A nanobody against a rhodanese-related sulfurtransferase

The starting design was a nanobody of 114 residues that sat against a rhodanese-related sulfurtransferase with all three of its binding loops, CDR1, CDR2 and CDR3. Every structure described here, and every gain, loss or tie, was estimated by computation and not measured.

Target sequence: MKSVKEMVDEANAIVDHLPGAEALALHGREDVTFVDLRDIRELKREGRVPGAFHCPRGMLEFWLDPASPYANDVFQKGGTYVFFCAAGWRSALAARTAQEMGLEGVTHIEDGFAGWRDAGGAVETD

Starting nanobody: QVQLVETGGGLVQPGGSLRLSCTASGFSINSANLTWYRQAPGKQRELVAVIASVTGRTNYTDSVRGRFTISRDNTKNMVYLQMNSLKPEDTAVYYCNVNNTSSWGQGTQVTVSS

The two are predicted to dock like this:
Amino acid sequence: MKSVKEMVDEANAIVDHLPGAEALALHGREDVTFVDLRDIRELKREGRVPGAFHCPRGMLEFWLDPASPYANDVFQKGGTYVFFCAAGWRSALAARTAQEMGLEGVTHIEDGFAGWRDAGGAVETD
Amino acid sequence: QVQLVETGGGLVQPGGSLRLSCTASGFSINSANLTWYRQAPGKQRELVAVIASVTGRTNYTDSVRGRFTISRDNTKNMVYLQMNSLKPEDTAVYYCNVNNTSSWGQGTQVTVSS
């Protein structure tokens, strides 16, 4: 049985990634879209990155595919997409999938929302 | 339609050098994650090198680290693999890939032999 740790390590070998501290420099740029892959309960409990687009991990492929009935125009903007989840594991797998589907400019926060918060990134609550 | 054409392979003696090129067409490589893979007879295709799309970070499989260098030329829409200090175990068909898609070119054969 292939472990999720092994899958994450393999994804991170071939996808772009950066620590939360470096992601701070990208926040607020017009050509950058932060994509929050966490479950809505995590956003409600832990807060949000201001301006991030919420795309739960389970919907990603369906919102990415322009031929899907669930396609979301956010993925047609172009520029840079900064994926993140809580700790960087779901976002590593998501970044690999998105690149395989043809999304350009994809990176992800390797230490997730936790790393973002630890680096002093902005957080907003409902 | 994405198309990838690998060139620059050949027969070389141990210790020699080759520079592989990959021409991409049908899209711009500017924002793409770029990789080289290789496949020896009877083996699975394996990662060789990556150059990341946003950060520009490079990574290499351990067996080639220090000997191979991946690079890109966005103006020519090309990816390169400079291979130095070649060894017989580097013998394989080499493939480039863009965004780690399932679309592959024909590859270019590298043979390292006395």

Residues are numbered sequentially along each chain, not by an antibody scheme. CDR2 gathered around target Asp16, with Ala52 resting against it and Val54 and Thr55 hydrogen bonding to it. Binder Leu47, Val50 and Asn100 lay against target Ile14, whose backbone was hydrogen bonded by binder Asn33 and Asn100. Binder Ser31 met the target loop carrying Glu104 and Gly105, and binder Asn99 touched target Gln99. Each variant carried mutations in the nanobody and was compared with the incumbent, the best design up to that point, from which it was made.

The first variant had alanine in place of Ser31, which touched target Glu104 and shared a backbone hydrogen bond with Gly105. The score was essentially unchanged, and the starting design stayed. Alanine kept these contacts, suggesting that the serine hydroxyl contributed little, although binder Asn99 drew away from target Gln99.

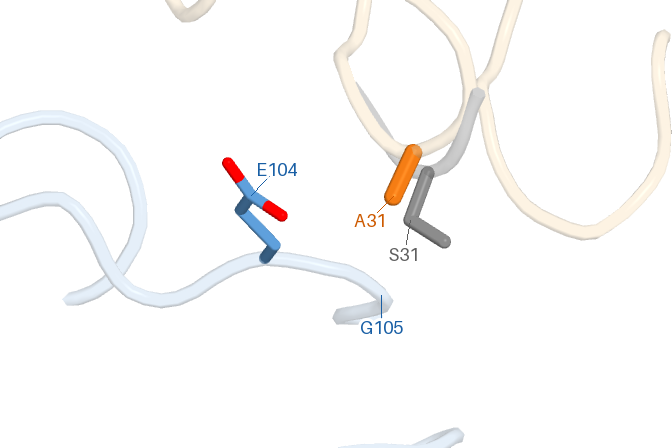
Alanine in place of Ser31 near target Glu104 and Gly105, with the old side chain gray, the new one orange and target residues blue. Each close-up shows one of several predicted models, with close polar atoms joined by dashes; some don't hold up in repeat predictions, and the text doesn't count them.

Next came asparagine in place of Thr55, which lay against target Asp16 and hydrogen bonded to it through both backbone and side chain. The predicted loss was large. No reliable pose emerged, but the short, branched threonine probably held its hydroxyl at the carboxylate in a way that a longer amide could not copy.

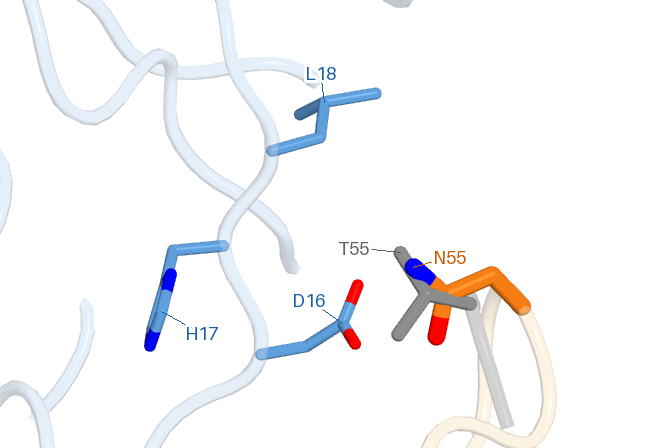
Asparagine in place of Thr55, near target Asp16, His17 and Leu18.

Another variant combined tyrosine in place of Ser28, phenylalanine in place of Arg57, valine in place of Asn59 and leucine in place of Asn99. The first three had grazed target Glu104, His17 and Ala13, respectively, while Asn99 leaned on target Gln99. By the model, this variant was much less likely to bind. It could not be placed with confidence, leaving the responsible mutation unknown.

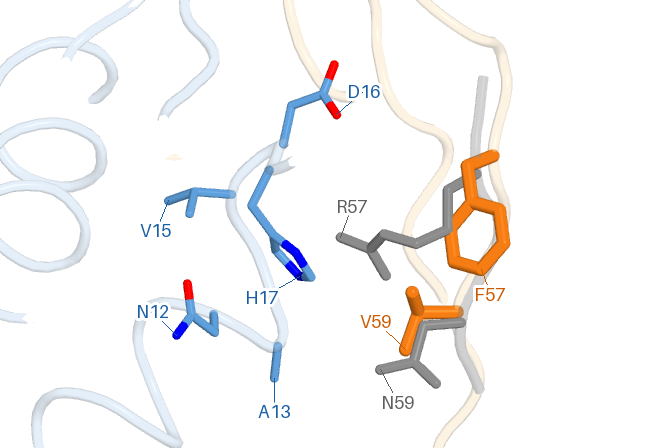
Phenylalanine in place of Arg57 and valine in place of Asn59, overlaid on the earlier pose near target Ala13 and His17.

Arginine was then put in place of Ser31, beside target Glu104 and Gly105. The modelled interaction got stronger, and this variant became the incumbent. Arginine kept the backbone bond to target Gly105, lay against that residue and hydrogen bonded to Thr80, while binder Asn99 gained a bond to the backbone of target Leu103. The longer reach plausibly helped in this setting.

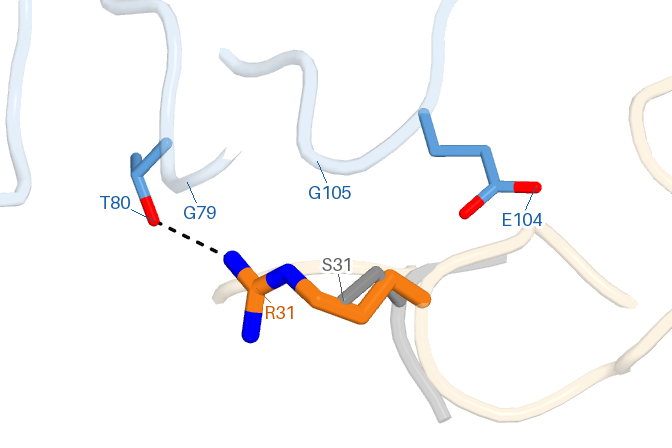
Arginine in place of Ser31, near target Gly79, Thr80, Glu104 and Gly105.

The next variant carried asparagine in place of Ala32, phenylalanine in place of Ala52, glycine in place of Ser53 and histidine in place of Arg57. Ala32 had no lasting contact, Ala52 touched target Asp16, Ser53 bonded to the backbone of target Val106, and Arg57 now bonded to target His17. The combination was superior by the score, and all four mutations were carried forward. Phe52 spread across target Ile14, Val15 and Asp16, His57 hydrogen bonded to target Glu22, Asn32 met target Glu104, and Gly53 only brushed target Asp16. Binder Asn99 gained a backbone bond to target Gln99, while binder Asn33 and Val50 let go of target Ile14. Burial of nonpolar surface by the ring may have helped, but no mutation was isolated.

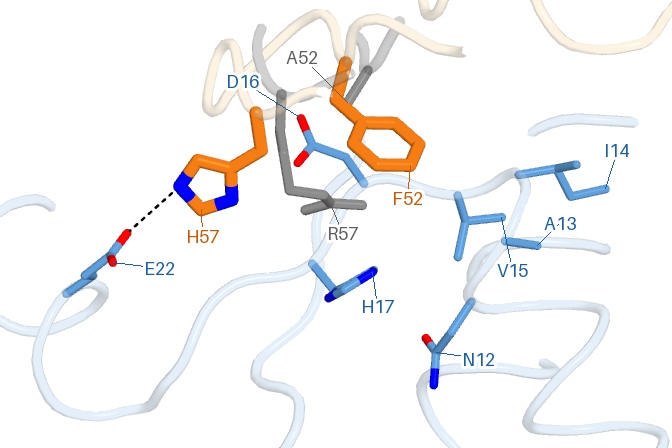
Phenylalanine in place of Ala52 and histidine in place of Arg57, near target Ile14, Val15, Asp16, His17 and Glu22.

Glycine in place of Phe52 was tried with alanine in place of Gly53, valine in place of Thr55 and glycine in place of Asn100. Between them, the old residues covered target Ile14 through Asp16 and Leu18. The set was computed to be strongly unfavorable. Gly52 only skimmed target Asp16, Gly100 lost target Ile14, and Val55 kept its packing and backbone bond but had no hydroxyl for target Asp16. New contacts from binder Asn32, Asn33 and Val50 apparently could not compensate.

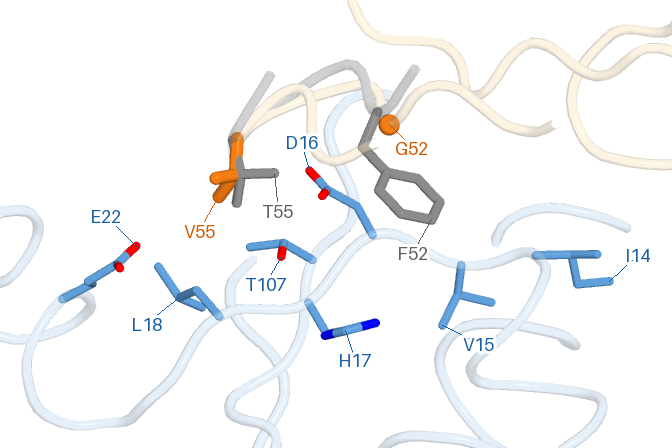
Valine in place of Thr55 and glycine in place of Phe52, near target Ile14, Val15, Asp16 and Leu18.

A further variant had serine in place of Arg31, glutamine in place of Asn32, methionine in place of Phe52 and glycine in place of Asn100. In this incumbent, Arg31 formed a salt bridge with target Asp31 and touched Gly79 and Gly105. Binder Asn32 met target Glu104, and binder Phe52 and Asn100 shared target Ile14. The modelled interaction got much weaker. Glutamine and methionine kept their predecessors' partners, but Ser31 scarcely reached the target, Gly100 held no contact, and binder His57 lost target Glu22. The cost may have been spread over several sites.

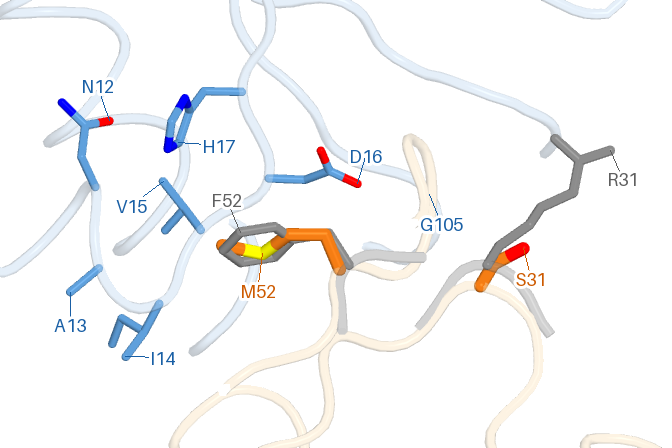
Methionine in place of Phe52 and serine in place of Arg31, near target Ile14, Val15, Asp16 and Gly105.

Tyrosine in place of Phe52 added a hydroxyl to the ring lying over target Ile14, Val15 and Asp16. The result was a predicted loss. The ring kept its partners and even added hydrogen bonds to the backbone of target Asn12 and Ala13, so the contacts did not explain the outcome. Possibly those bonds failed to repay the cost of stripping water from the hydroxyl.

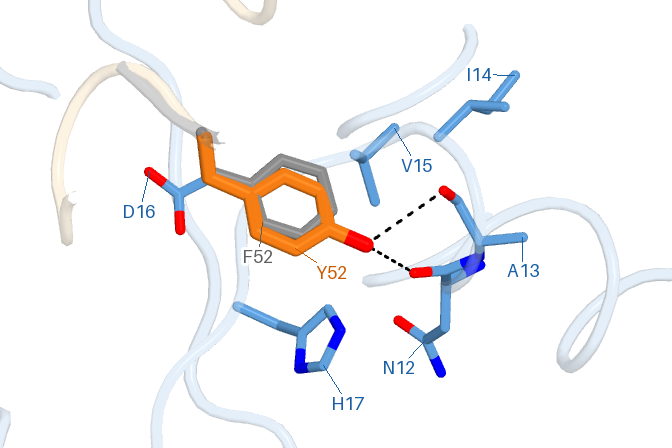
Tyrosine in place of Phe52, near target Asn12 through His17.

Methionine in place of Leu34, aspartate in place of Asn100 and aspartate in place of Ser102 came together. Of the old residues, only Asn100 had a steady partner, target Ile14. The variant tied with the incumbent by the score and was not kept. Asp100 rested on that same isoleucine, and the other two still made no lasting contact.

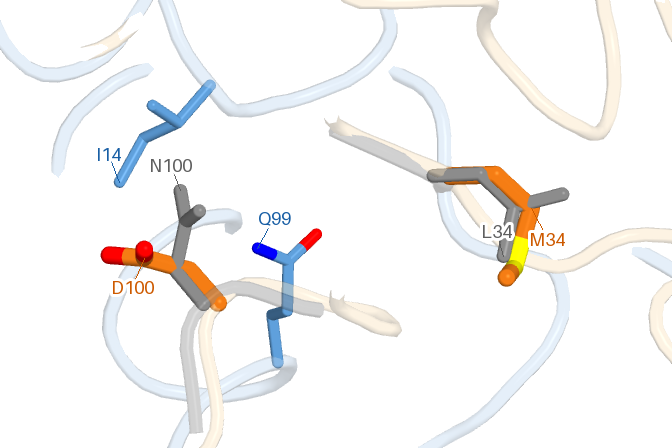
Aspartate in place of Asn100 and methionine in place of Leu34, with target Ile14 and Gln99.

The following variant had aspartate in place of Asn32, glycine in place of Asn33 and leucine in place of Thr55. Asn32 had touched target Glu104, while the other two hydrogen bonded to target Gln99 and Asp16, respectively. It was far inferior by the score, and its placement was uncertain. Loss of the threonine hydroxyl, a looser CDR1 and repulsion from target Glu104 were all plausible causes.

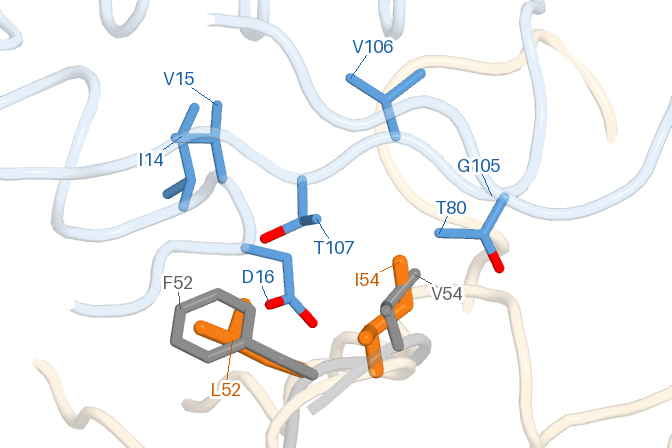
Isoleucine in place of Val54 and leucine in place of Phe52, near target Ile14, Asp16, Thr80 and Thr107.



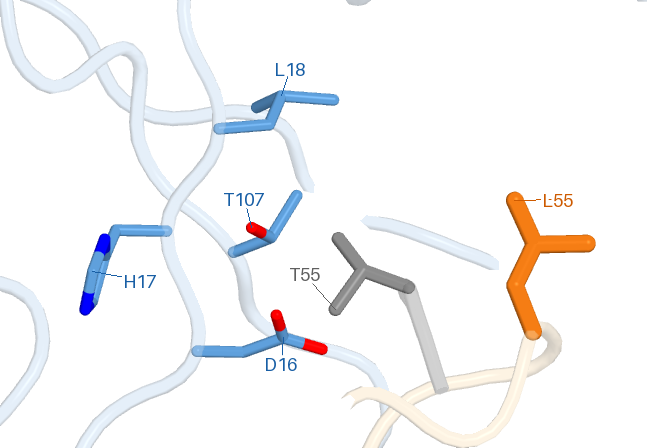
Leucine in place of Thr55, overlaid on the earlier pose near target Asp16, His17, Leu18 and Thr107.

Just before that variant, the same incumbent had been given threonine in place of Arg31, leucine in place of Phe52, isoleucine in place of Val54 and methionine in place of Asn99. The old residues had engaged target Asp31, Ile14, Thr80 and Gln99, respectively, among others. A large predicted loss followed, with no dependable pose to show which mutation was responsible.

Aspartate in place of Asn100, against target Ile14, was then tested alone. It was computed to be neutral and was not adopted. The contact persisted, as might be expected of two side chains with nearly the same shape, and the added charge seemed to matter little.

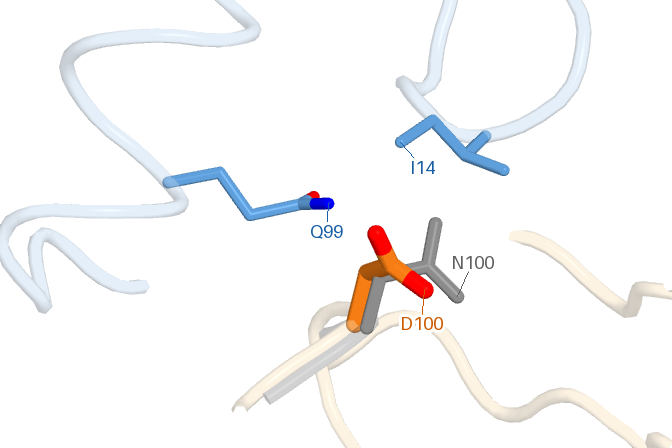
Aspartate in place of Asn100, near target Ile14 and Gln99.

Serine in place of Asn30 was combined with methionine in place of Leu34 and aspartate in place of Asn100. Only Asn100 had consistently touched the target, at Ile14. By the model, binding was about as likely as before, and the incumbent stayed. Ser30 and Met34 found no partner, Asp100 kept target Ile14, and binder Asn33 regained its bond to that residue's backbone.

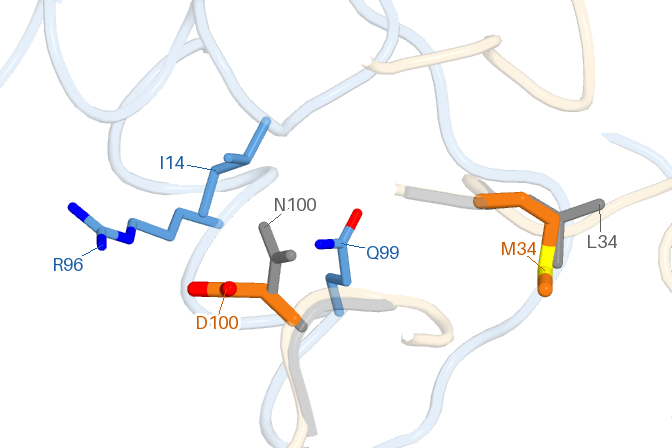
Aspartate in place of Asn100 and methionine in place of Leu34, with target Ile14, Arg96 and Gln99.

Arginine in place of Asn33 came with alanine in place of Val54 and tyrosine in place of Asn100. Asn33 had bonded to target Gln99, Val54 had nestled against target Thr80, Gly105 and Thr107, and Asn100 had touched target Ile14. These mutations were computed to be highly unfavorable and gave no trustworthy pose. Shrinking the valine may have left a gap, or the two larger residues may have crowded the interface.

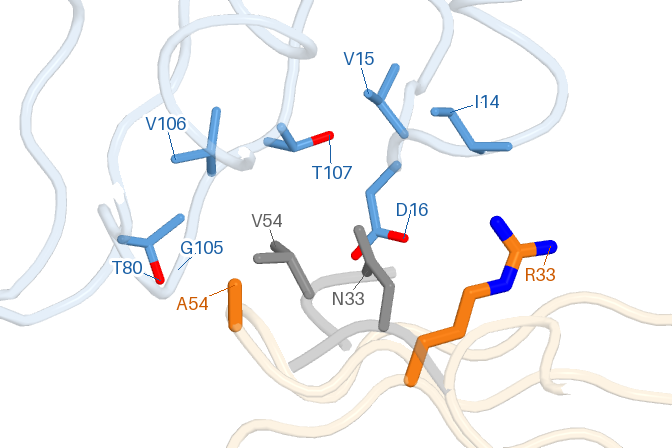
Alanine in place of Val54 and arginine in place of Asn33, near target Ile14, Asp16, Thr80, Gly105 and Thr107.

Another variant joined serine in place of Thr101 to methionine in place of Leu34 and aspartate in place of Asn100. Again, the only steady target partner of the old residues was Ile14, beside binder Asn100. There was a predicted gain, and the variant became the incumbent. Asp100 kept that contact while Met34 and Ser101 made none, so the contacts offered no explanation. Since the other two mutations had appeared in neutral variants, Ser101 may have mattered, perhaps through the shape of CDR3, but it was never tested alone.

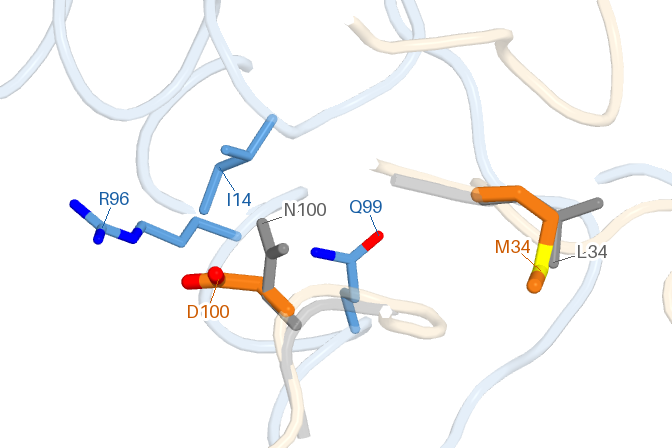
Aspartate in place of Asn100 and methionine in place of Leu34, shown with target Ile14, Arg96 and Gln99.

CDR2 next received leucine in place of Val50, serine in place of Val54 and lysine in place of Thr55. Val50 had just brushed target Ala13, whereas the other two bonded to target Asp16 and lay against Thr80, Gly105, Thr107 and Leu18. The model made this variant far less likely to bind and could not settle its position. Disruption of the fit around target Asp16 was a likely cause.

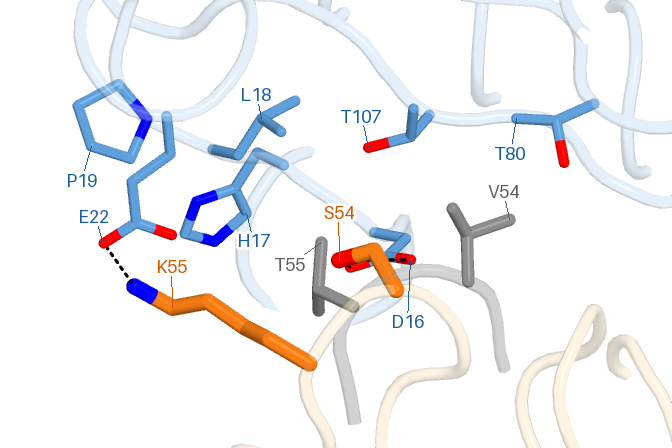
Serine in place of Val54 and lysine in place of Thr55, near target Asp16, Leu18, Thr80 and Thr107.

Glutamine in place of Arg31, arginine in place of Asn32 and methionine in place of Val50 followed. Arg31 now bonded to the backbone of target Gly79, and the others lightly touched target Glu104 and Ala13, respectively. The modelled interaction weakened sharply. Yet Gln31 bonded to target Thr80, Arg32 formed a salt bridge with target Glu104, and Met50 reached target Ile14. Binder Asn99 lost its hold on target Gln99, which may have counted for more, though the contacts did not clearly account for so large a drop.

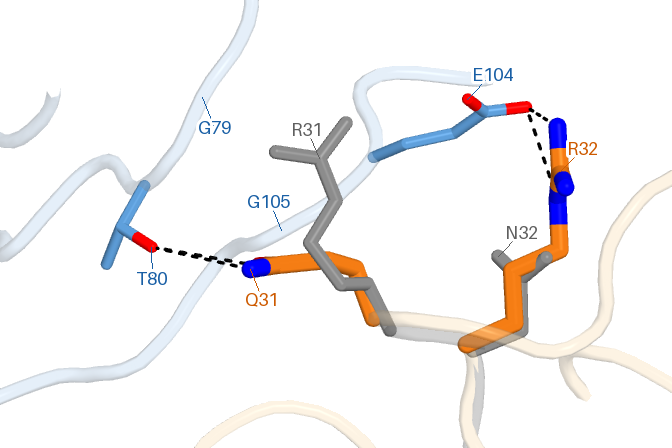
Glutamine in place of Arg31 and arginine in place of Asn32, near target Gly79, Thr80, Glu104 and Gly105.

Leucine was put in place of Asp100, which rested on target Ile14. This variant was inferior by the score. Leucine touched the same residue, but hydrogen bonds from binder His57 to target Glu22 and from binder Asn99 to target Gln99 disappeared. The nonpolar side chain may have shifted how the nanobody sat.

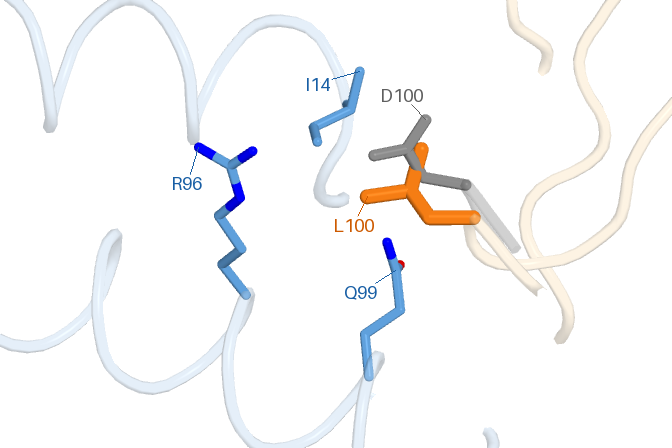
Leucine in place of Asp100, near target Ile14, Arg96 and Gln99.

Serine in place of Arg31 removed the side chain that lay against target Gly79 and bonded to its backbone. Neither gain nor loss was predicted, and the incumbent stayed. Serine only grazed target Gly105. The earlier advantage of arginine thus seemed to depend on context, fading once other parts of the interface had changed.

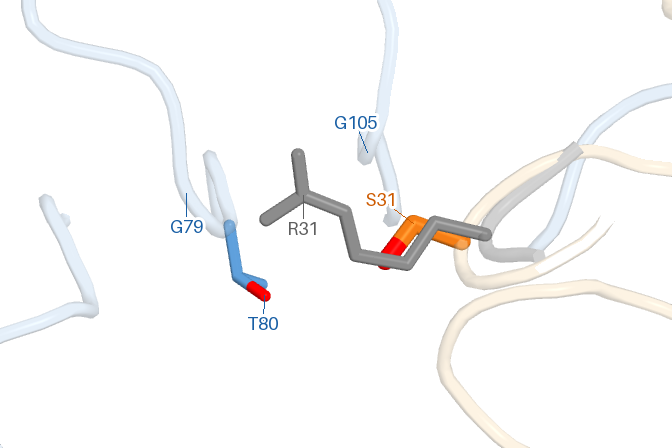
Serine in place of Arg31, near target Gly79, Thr80 and Gly105.

The best design overall carried Arg31, Asn32, Met34, Phe52, Gly53, His57, Asp100 and Ser101. It was far superior to the start by the score, and its interface was predicted with confidence.

Final nanobody: QVQLVETGGGLVQPGGSLRLSCTASGFSINRNNMTWYRQAPGKQRELVAVIFGVTGHTNYTDSVRGRFTISRDNTKNMVYLQMNSLKPEDTAVYYCNVNDSSSWGQGTQVTVSS

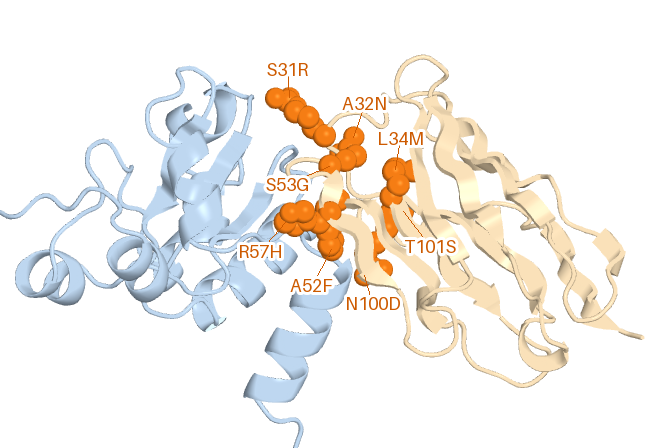
The whole final complex, with the target pale blue, the binder pale orange and side chains that differ from the start as orange spheres.

The predictions favored a binder anchored by CDR2 around target Asp16. Binder Thr55 supplied a compact hydroxyl-bearing side chain for that carboxylate, and Val54 added a backbone bond and a small nonpolar group against target Thr80, Gly105 and Thr107. Every variant that altered either suffered a large predicted loss, although only Thr55 was changed alone. At binder position 52, phenylalanine over target Ile14 through Asp16 was preferred to tyrosine.

Around this core, the favored design used polar side chains: binder His57 toward target Glu22, binder Asn33 and Asn99 toward target Gln99, and aspartate at binder position 100 beside target Ile14, where asparagine had served about equally. Arginine at binder position 31 helped early but was later dispensable. The predictions argued against leucine at position 100, against stripping several contacting side chains at once, and against assuming that an extra hydrogen bond or salt bridge would improve a design.